# Side-chain preferences of a minibinder against a bacterial cupin

An aspartate stands out in the binding site on this bacterial cupin domain-containing protein, a charged residue beside a largely hydrophobic face of β-strands. The starting design, a 67-residue helical minibinder, lay across that face. All structures and outcomes described here were computed, and none was measured in the laboratory.

Target sequence: MSVFPEIINNVPLRDYGIPGLEVRVDHTSTGTIYFVHAKEEIAFPEHAHAAQFTAVVSGKCVLTMNGETKTYQQGDTYYIPAGVTHQITLSAGYAEIDYVDDPND

Starting binder sequence: SELMEELAEKLKEFFGDELPEIFDRILEKPGSPAFEEAKERFLLSLYEVFKRYVLEAEEEEEEEEDQ

The two are predicted to dock like this:
């Protein structure tokens, strides 16, 4: 079973060099949309970028920012303000859709 | 707002059962003005993605038929 609709298979993959991570990326008029699927548990390093709005499609993630750690699961949304440093860890089988407010991201 | 509700309904039609109630949850969650602006841009941009990967395919078929 696909974690995203089949039309999303036509969105180009961006290679992060991380086994088990599939990220599809499209640039829009105001920002960049990401379709993220983690087949394995993946921890990302701390980073920052333009403001991000995320909807969790499947699985769980653990987000640390502003000295707080929160867990989000399927059906949850979260927001990361522009320039705020954050770290996220994705569970095996995790999927989310991200909007980043930078069309060149 | 009425625009975000319309976008959510269109996205549900396009994404079907694979993203079932997530759009309703997005609309129901309140937030700051910055959060609400980002939510709207998320929905608008996701709809742009759908249009690109459906409408562009339809346009390519129509161009092949122009001859």
């Amino acid at each position: 079973m696909s974690v995203f609709p089949e039309i999303i298979n036509n969105v180009p993959l961006r290679d992060y060099g991380i086994p088990g991570l599939e990220v599809r990326v499209d640039h829009t008029s105001t920002g960049t949309i990401y379709f993220v699927h983690a087949k394995e548990e993946i921890a990302f390093p701390e980073h920052a970028h333009a403001a991000q709005f995320t909807a969790v499609v499947s699985g769980k993630c653990v987000l640390t920012m502003n000295g707080e750690t929160k867990t989000y699961q399927q059906g949850d949304t979260y927001y990361i303000p522009a320039g705020v440093t954050h770290q996220i860890t994705l569970s095996a089988g995790y999927a989310e859709i991200d909007y980043v407010d930078d069309p060149n991201d | 707002s009425e625009l975000m509700e319309e976008l959510a309904e269109k996205l549900k039609e396009f994404f079907g059962d694979e993203l079932p109630e997530i759009f309703d949850r997005i609309l129901e969650k309140p937030g700051s003005p910055a959060f609400e602006e980002a939510k709207e841009r998320f929905l608008l941009s996701l709809y742009e993605v759908f249009k690109r990967y459906v409408l562009e395919a339809e346009e390519e078929e129509e161009e092949e038929e122009d001859q």

Each mutant was made from, and compared with, the best design up to that point, called the template. Replacements always refer to the binder.

## The strand face and its borders

F15K/I22Y was predicted to bind worse. F15, in the first helix, had rested on target P5, whereas lysine found no steady partner. In the second helix, Y22 kept the isoleucine's contact with target V57 but exchanged A55 for G75, and binder K29 lost its hydrogen bonds to target T77. Reduced nonpolar packing was a plausible cause.

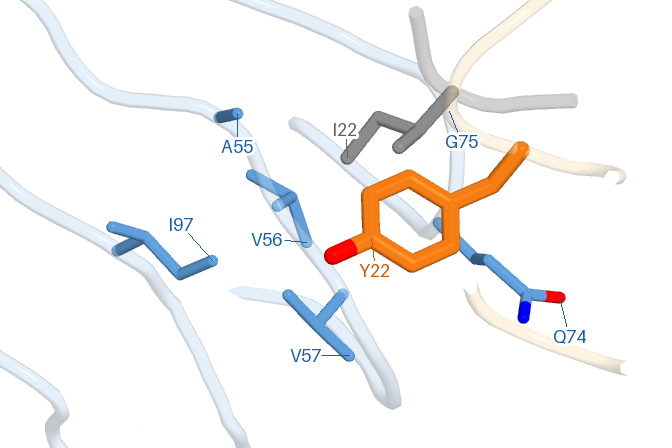
Position 22 (I22Y) near target A55, V57 and G75, with the old side chain gray, the new one orange and target residues blue. In every panel, a dashed line is a polar contact in that particular model; the discussion ignores those that don't recur across predictions.

R25E/A38K/V49L/Y53H was predicted to be severely damaging, and no reliable complex emerged. R25 had bonded to the backbone of target Q74. In the third helix, A38 had touched target F53 and Y79, while V49 and Y53 both met target D26. The mutant reversed one charge and put another against aromatic rings, but no single replacement could be blamed.

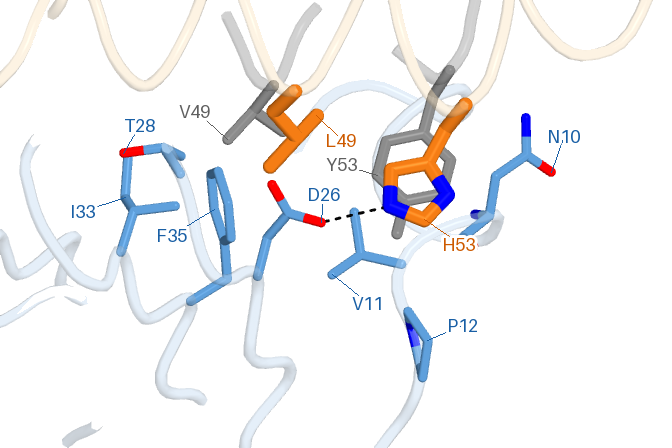
Y53H and V49L beside target N10, V11, P12, D26, I33 and F35.

F15I/E18W was predicted to be tolerated, and the template stayed unchanged. Isoleucine preserved the nonpolar contact with target P5. Loop residue E18 had only grazed target F4 and P5, whereas tryptophan lay against V3, F4, P5 and V57 and bonded to the V3 backbone. These additions brought no net gain, perhaps because binder Y53 lost its hydrogen bond to target D26.

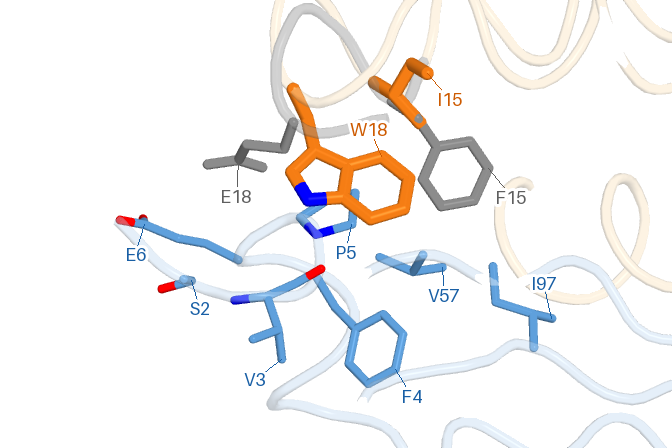
E18W and F15I with target V3, F4, P5 and V57.

A34Y/F35V left the modelled interaction about as strong as before and was not kept. Both positions lay early in the third helix. Y34 scarcely reached target Y79, which alanine had touched, and V35 retained Y79 but lost the phenylalanine's contact with target F53. Binder K29 also released target T77, so this edge appeared forgiving.

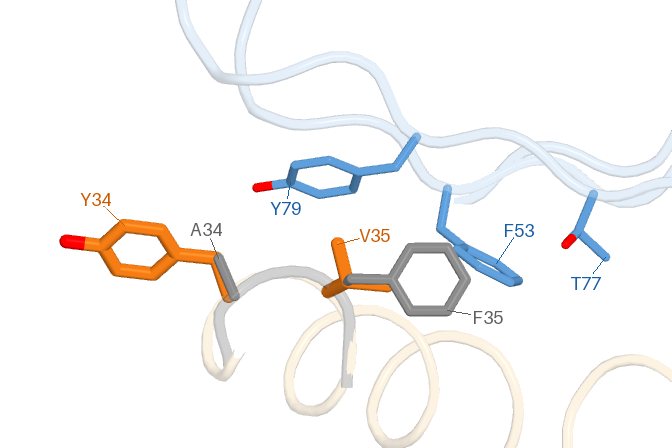
F35V and A34Y near target F53, T77 and Y79.

With F15K/L19M/A34W/R52K, the modelled interaction got weaker. K15 hardly touched target P5, although M19 matched leucine against target V57 and W34 added a hydrogen bond to target Y79. K52 kept the salt bridge to target D26 but lacked arginine's bond to the H27 backbone. Like the earlier F15K mutant, this suggested that lysine was a poor partner for the proline ring.

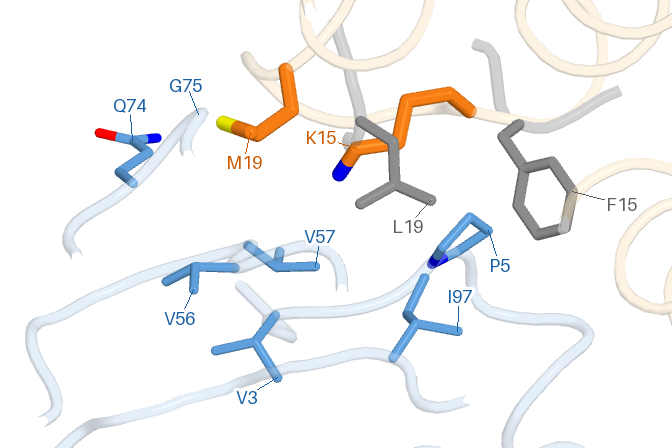
L19M and F15K with target V3, P5 and V57.

R25H/A34L/K39I/R52N was far inferior by the score, and the binder shifted on the target. H25 lost arginine's hold on target Q74 and G75, and N52 could not supply the salt bridge to target D26. L34 moved from target Y79 to S29, and I39 from target F53 to Y99. Removing both arginines may have loosened the polar contacts that positioned the helices.

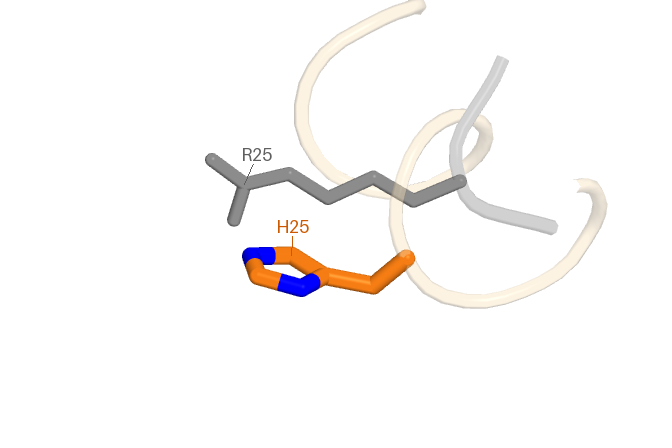
R25H, with the template overlaid on the mutant's pose and no target residue near enough to draw.

L19W/A34E was predicted to be neutral, so the starting design remained the template. Tryptophan extended the loop's contact from target V57 to V3, and glutamate lay against target Y79 as alanine had. Binder Y53 gained contact with target I7 but lost its bond to D26. Position 19 evidently had room for a large ring.

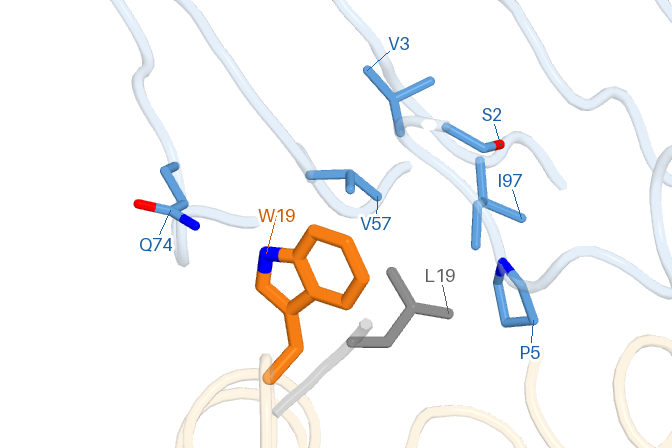
L19W beside target V3 and V57.

## The aspartate and the central helix

V49T/R52Y was predicted to be advantageous and became the template. Threonine, similar to valine in shape, stayed against target D26 and F35, gave up I33 and added a hydrogen bond to D26. Y52 had no lasting contact, so the salt bridge was lost, while binder F50 gained target P5. The new hydroxyl beside the carboxylate was the likelier source of the gain, though it was not tested alone.

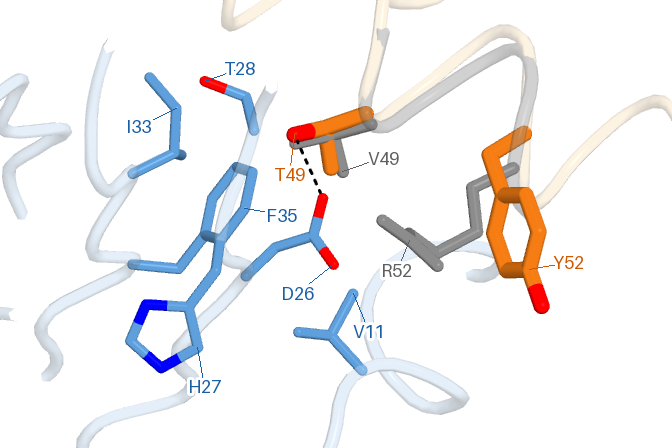
V49T and R52Y around target D26, H27, I33 and F35.

R41Y/S45F was predicted to bind far worse and gave no dependable pose. R41 had paired with target D101, and S45 had hydrogen-bonded to target T28 and T30. Tyrosine lacked the charge and phenylalanine any hydrogen-bonding group, which probably left this polar patch poorly matched.

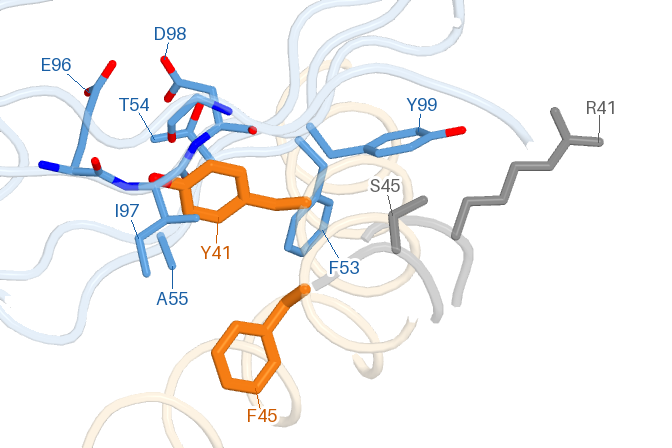
S45F and R41Y, overlaid on the template's pose, with target F53, I97, D98 and Y99.

For E18N/L19I/R25W/L46F, the modelled interaction became much weaker, with no credible placement of the binder. Residues 18 and 19 had lain by target F4, P5 and V57. In this template, R25 bonded to the target G75 backbone and paired with D76, while L46 fitted against target I33, F35 and I97. The lost charge or crowding by phenylalanine could have been responsible.

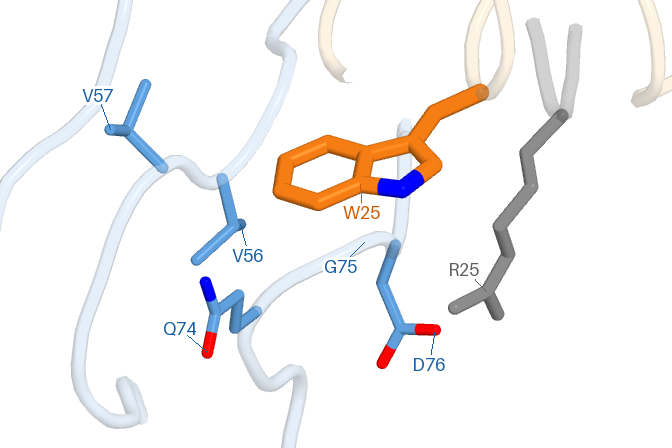
R25W near target Q74, G75 and D76.

F35Y/A38F/K39Y/S45F was also predicted to be highly damaging, leaving the pose unresolved. Binder F35, A38 and K39 had clustered on target F53, and S45 had bonded to target T28 and T30. So much added aromatic bulk along one helix may have kept it from seating.

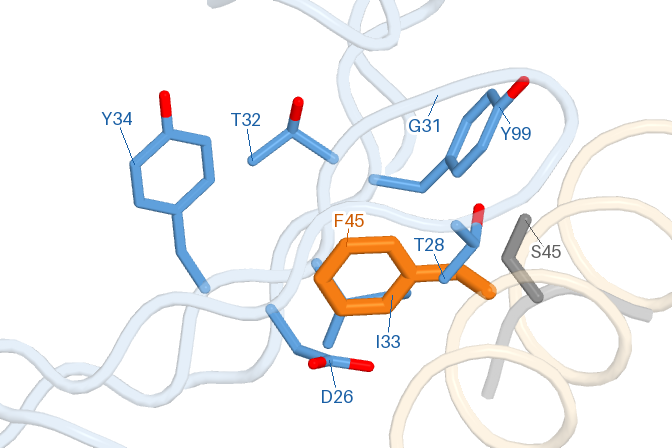
S45F, overlaid on the template's pose, near target T28, I33 and Y99.

## The target's N-terminus and the threonine loop

E18R/L19Y was predicted to bind better and was carried forward. Where glutamate had made only glancing contact, arginine lay along target M1, F4 and P5 and bonded to the S2 backbone. Tyrosine kept leucine's contact with target V57 and added packing and a backbone hydrogen bond at V3. Long side chains with donor groups seemed to suit this segment, although the earlier tryptophans showed that extra contact did not ensure a gain.

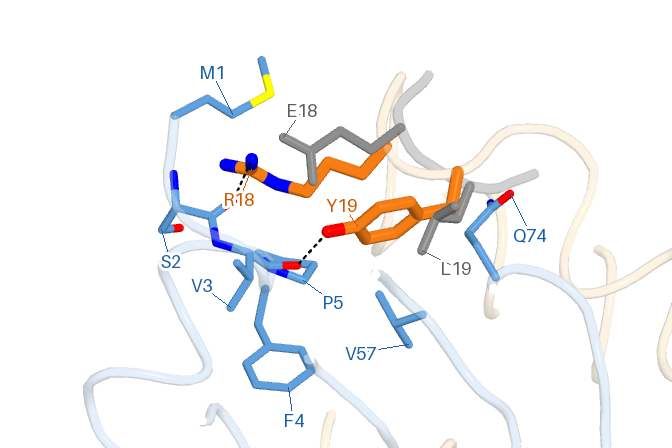
E18R and L19Y with target M1, S2, V3, F4, P5 and V57.

R41K/S45R/Y52R/V54L proved superior by the score and became the next template. K41 preserved the salt bridge to target D101. R45 kept serine's bond to target T30, lost that to T28, and packed against both threonines, I33 and Y99. R52 restored the salt bridge to target D26, and L54 settled on target I7, which valine had only brushed. Binder E48 lost its contacts with target T28 and S29. Credit could not be divided, but size alone was unlikely to explain the S45F results.

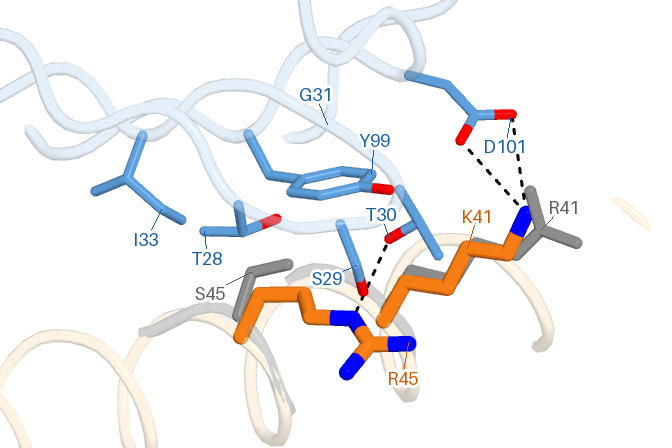
S45R and R41K beside target T28, T30, I33, Y99 and D101.

## The hydrophobic contacts

E13K/I26V was predicted to bind much worse. Neither residue at position 13 engaged the target steadily. The shorter V26 kept target F53 but traded A55 for T77, while binder R18 lost target F4 and P5. Looser packing or the charge reversal may have contributed, but the contacts did not fully explain so large a decline.

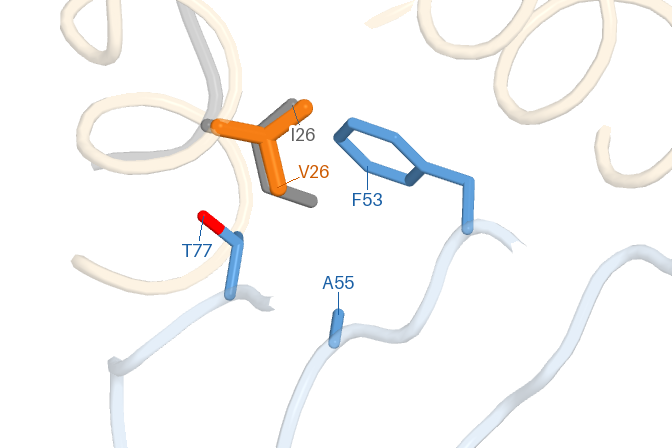
I26V with target F53, A55 and T77.

I26W/F35L/A38F/Y53L made the modelled interaction far weaker. W26 and L35 kept their predecessors' partners, while F38 left target F53 and spread over A51, Y79, Y99 and D101. L53 retained target I7 and V11 but lost N10, P12 and D26, including tyrosine's hydrogen bond. That loss and the bulk at position 38 were both plausible causes.

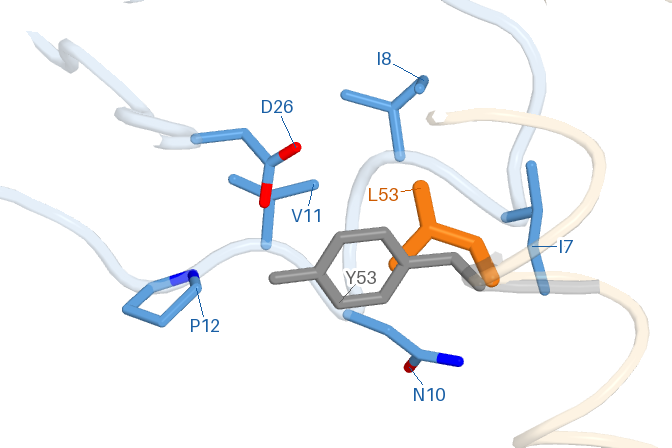
Y53L near target I7, N10, V11, P12 and D26.

F14L/F50Y was markedly inferior by the score. Position 14 remained marginal to target P5, and Y50 touched target P5, I7 and I8 just as phenylalanine had. However, binder Y53 and L54 both lost target I7, and binder Y19 lost target Q74. A hydroxyl in this nonpolar patch, or altered packing within the binder, may have displaced them.

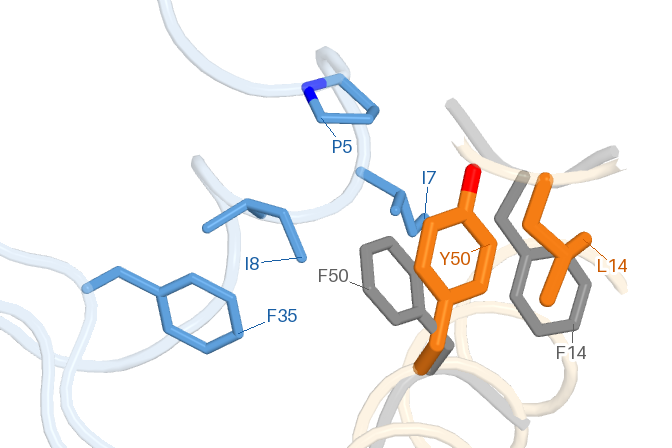
F50Y and F14L with target P5, I7, I8 and F35.

## The whole interface

The best design carried E18R/L19Y/R41K/S45R/V49T/V54L, with position 52 back at arginine. It was predicted to bind far better than the starting design, and its interface was modelled with confidence.

Final binder sequence: SELMEELAEKLKEFFGDRYPEIFDRILEKPGSPAFEEAKEKFLLRLYETFKRYLLEAEEEEEEEEDQ

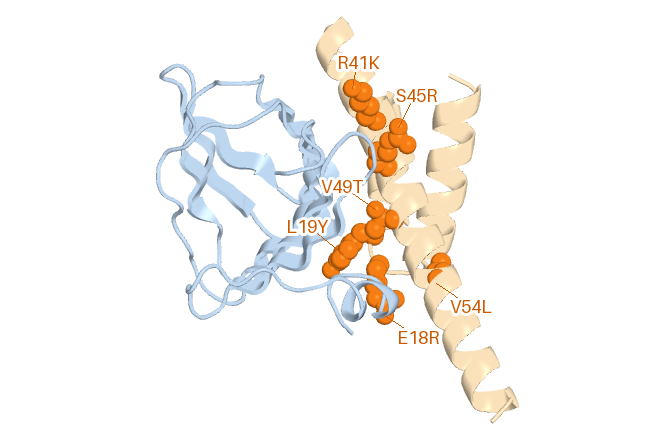
The final complex, with the target pale blue, the binder pale orange and side chains that differ from the start as orange spheres.

The predictions favored a hydrophobic center bordered by polar contacts, although every preference was inferred from combined replacements. Binder I22, I26, A38, F42 and L46 covered the strand face around target F53, A55 and I97, with F42 never varied. Nonpolar residues at binder positions 15, 50 and 54 suited target P5 and I7.

Target D26 was best served by hydroxyls from binder T49 and Y53 and a positive charge at 52. The predictions also favored a cation at binder position 41 for target D101, a hydrogen-bond donor at 45 for target T30, arginine at 25 beside target G75, and R18 with Y19 along the target's N-terminus and V57.

Binder position 34 accepted varied side chains. The changes to avoid, having appeared only in mutants predicted to bind worse, included lysine at 15, bulk at 38, phenylalanine at 45 or 46, tyrosine at 22 or 50, and the tested replacements of R25, I26 and Y53.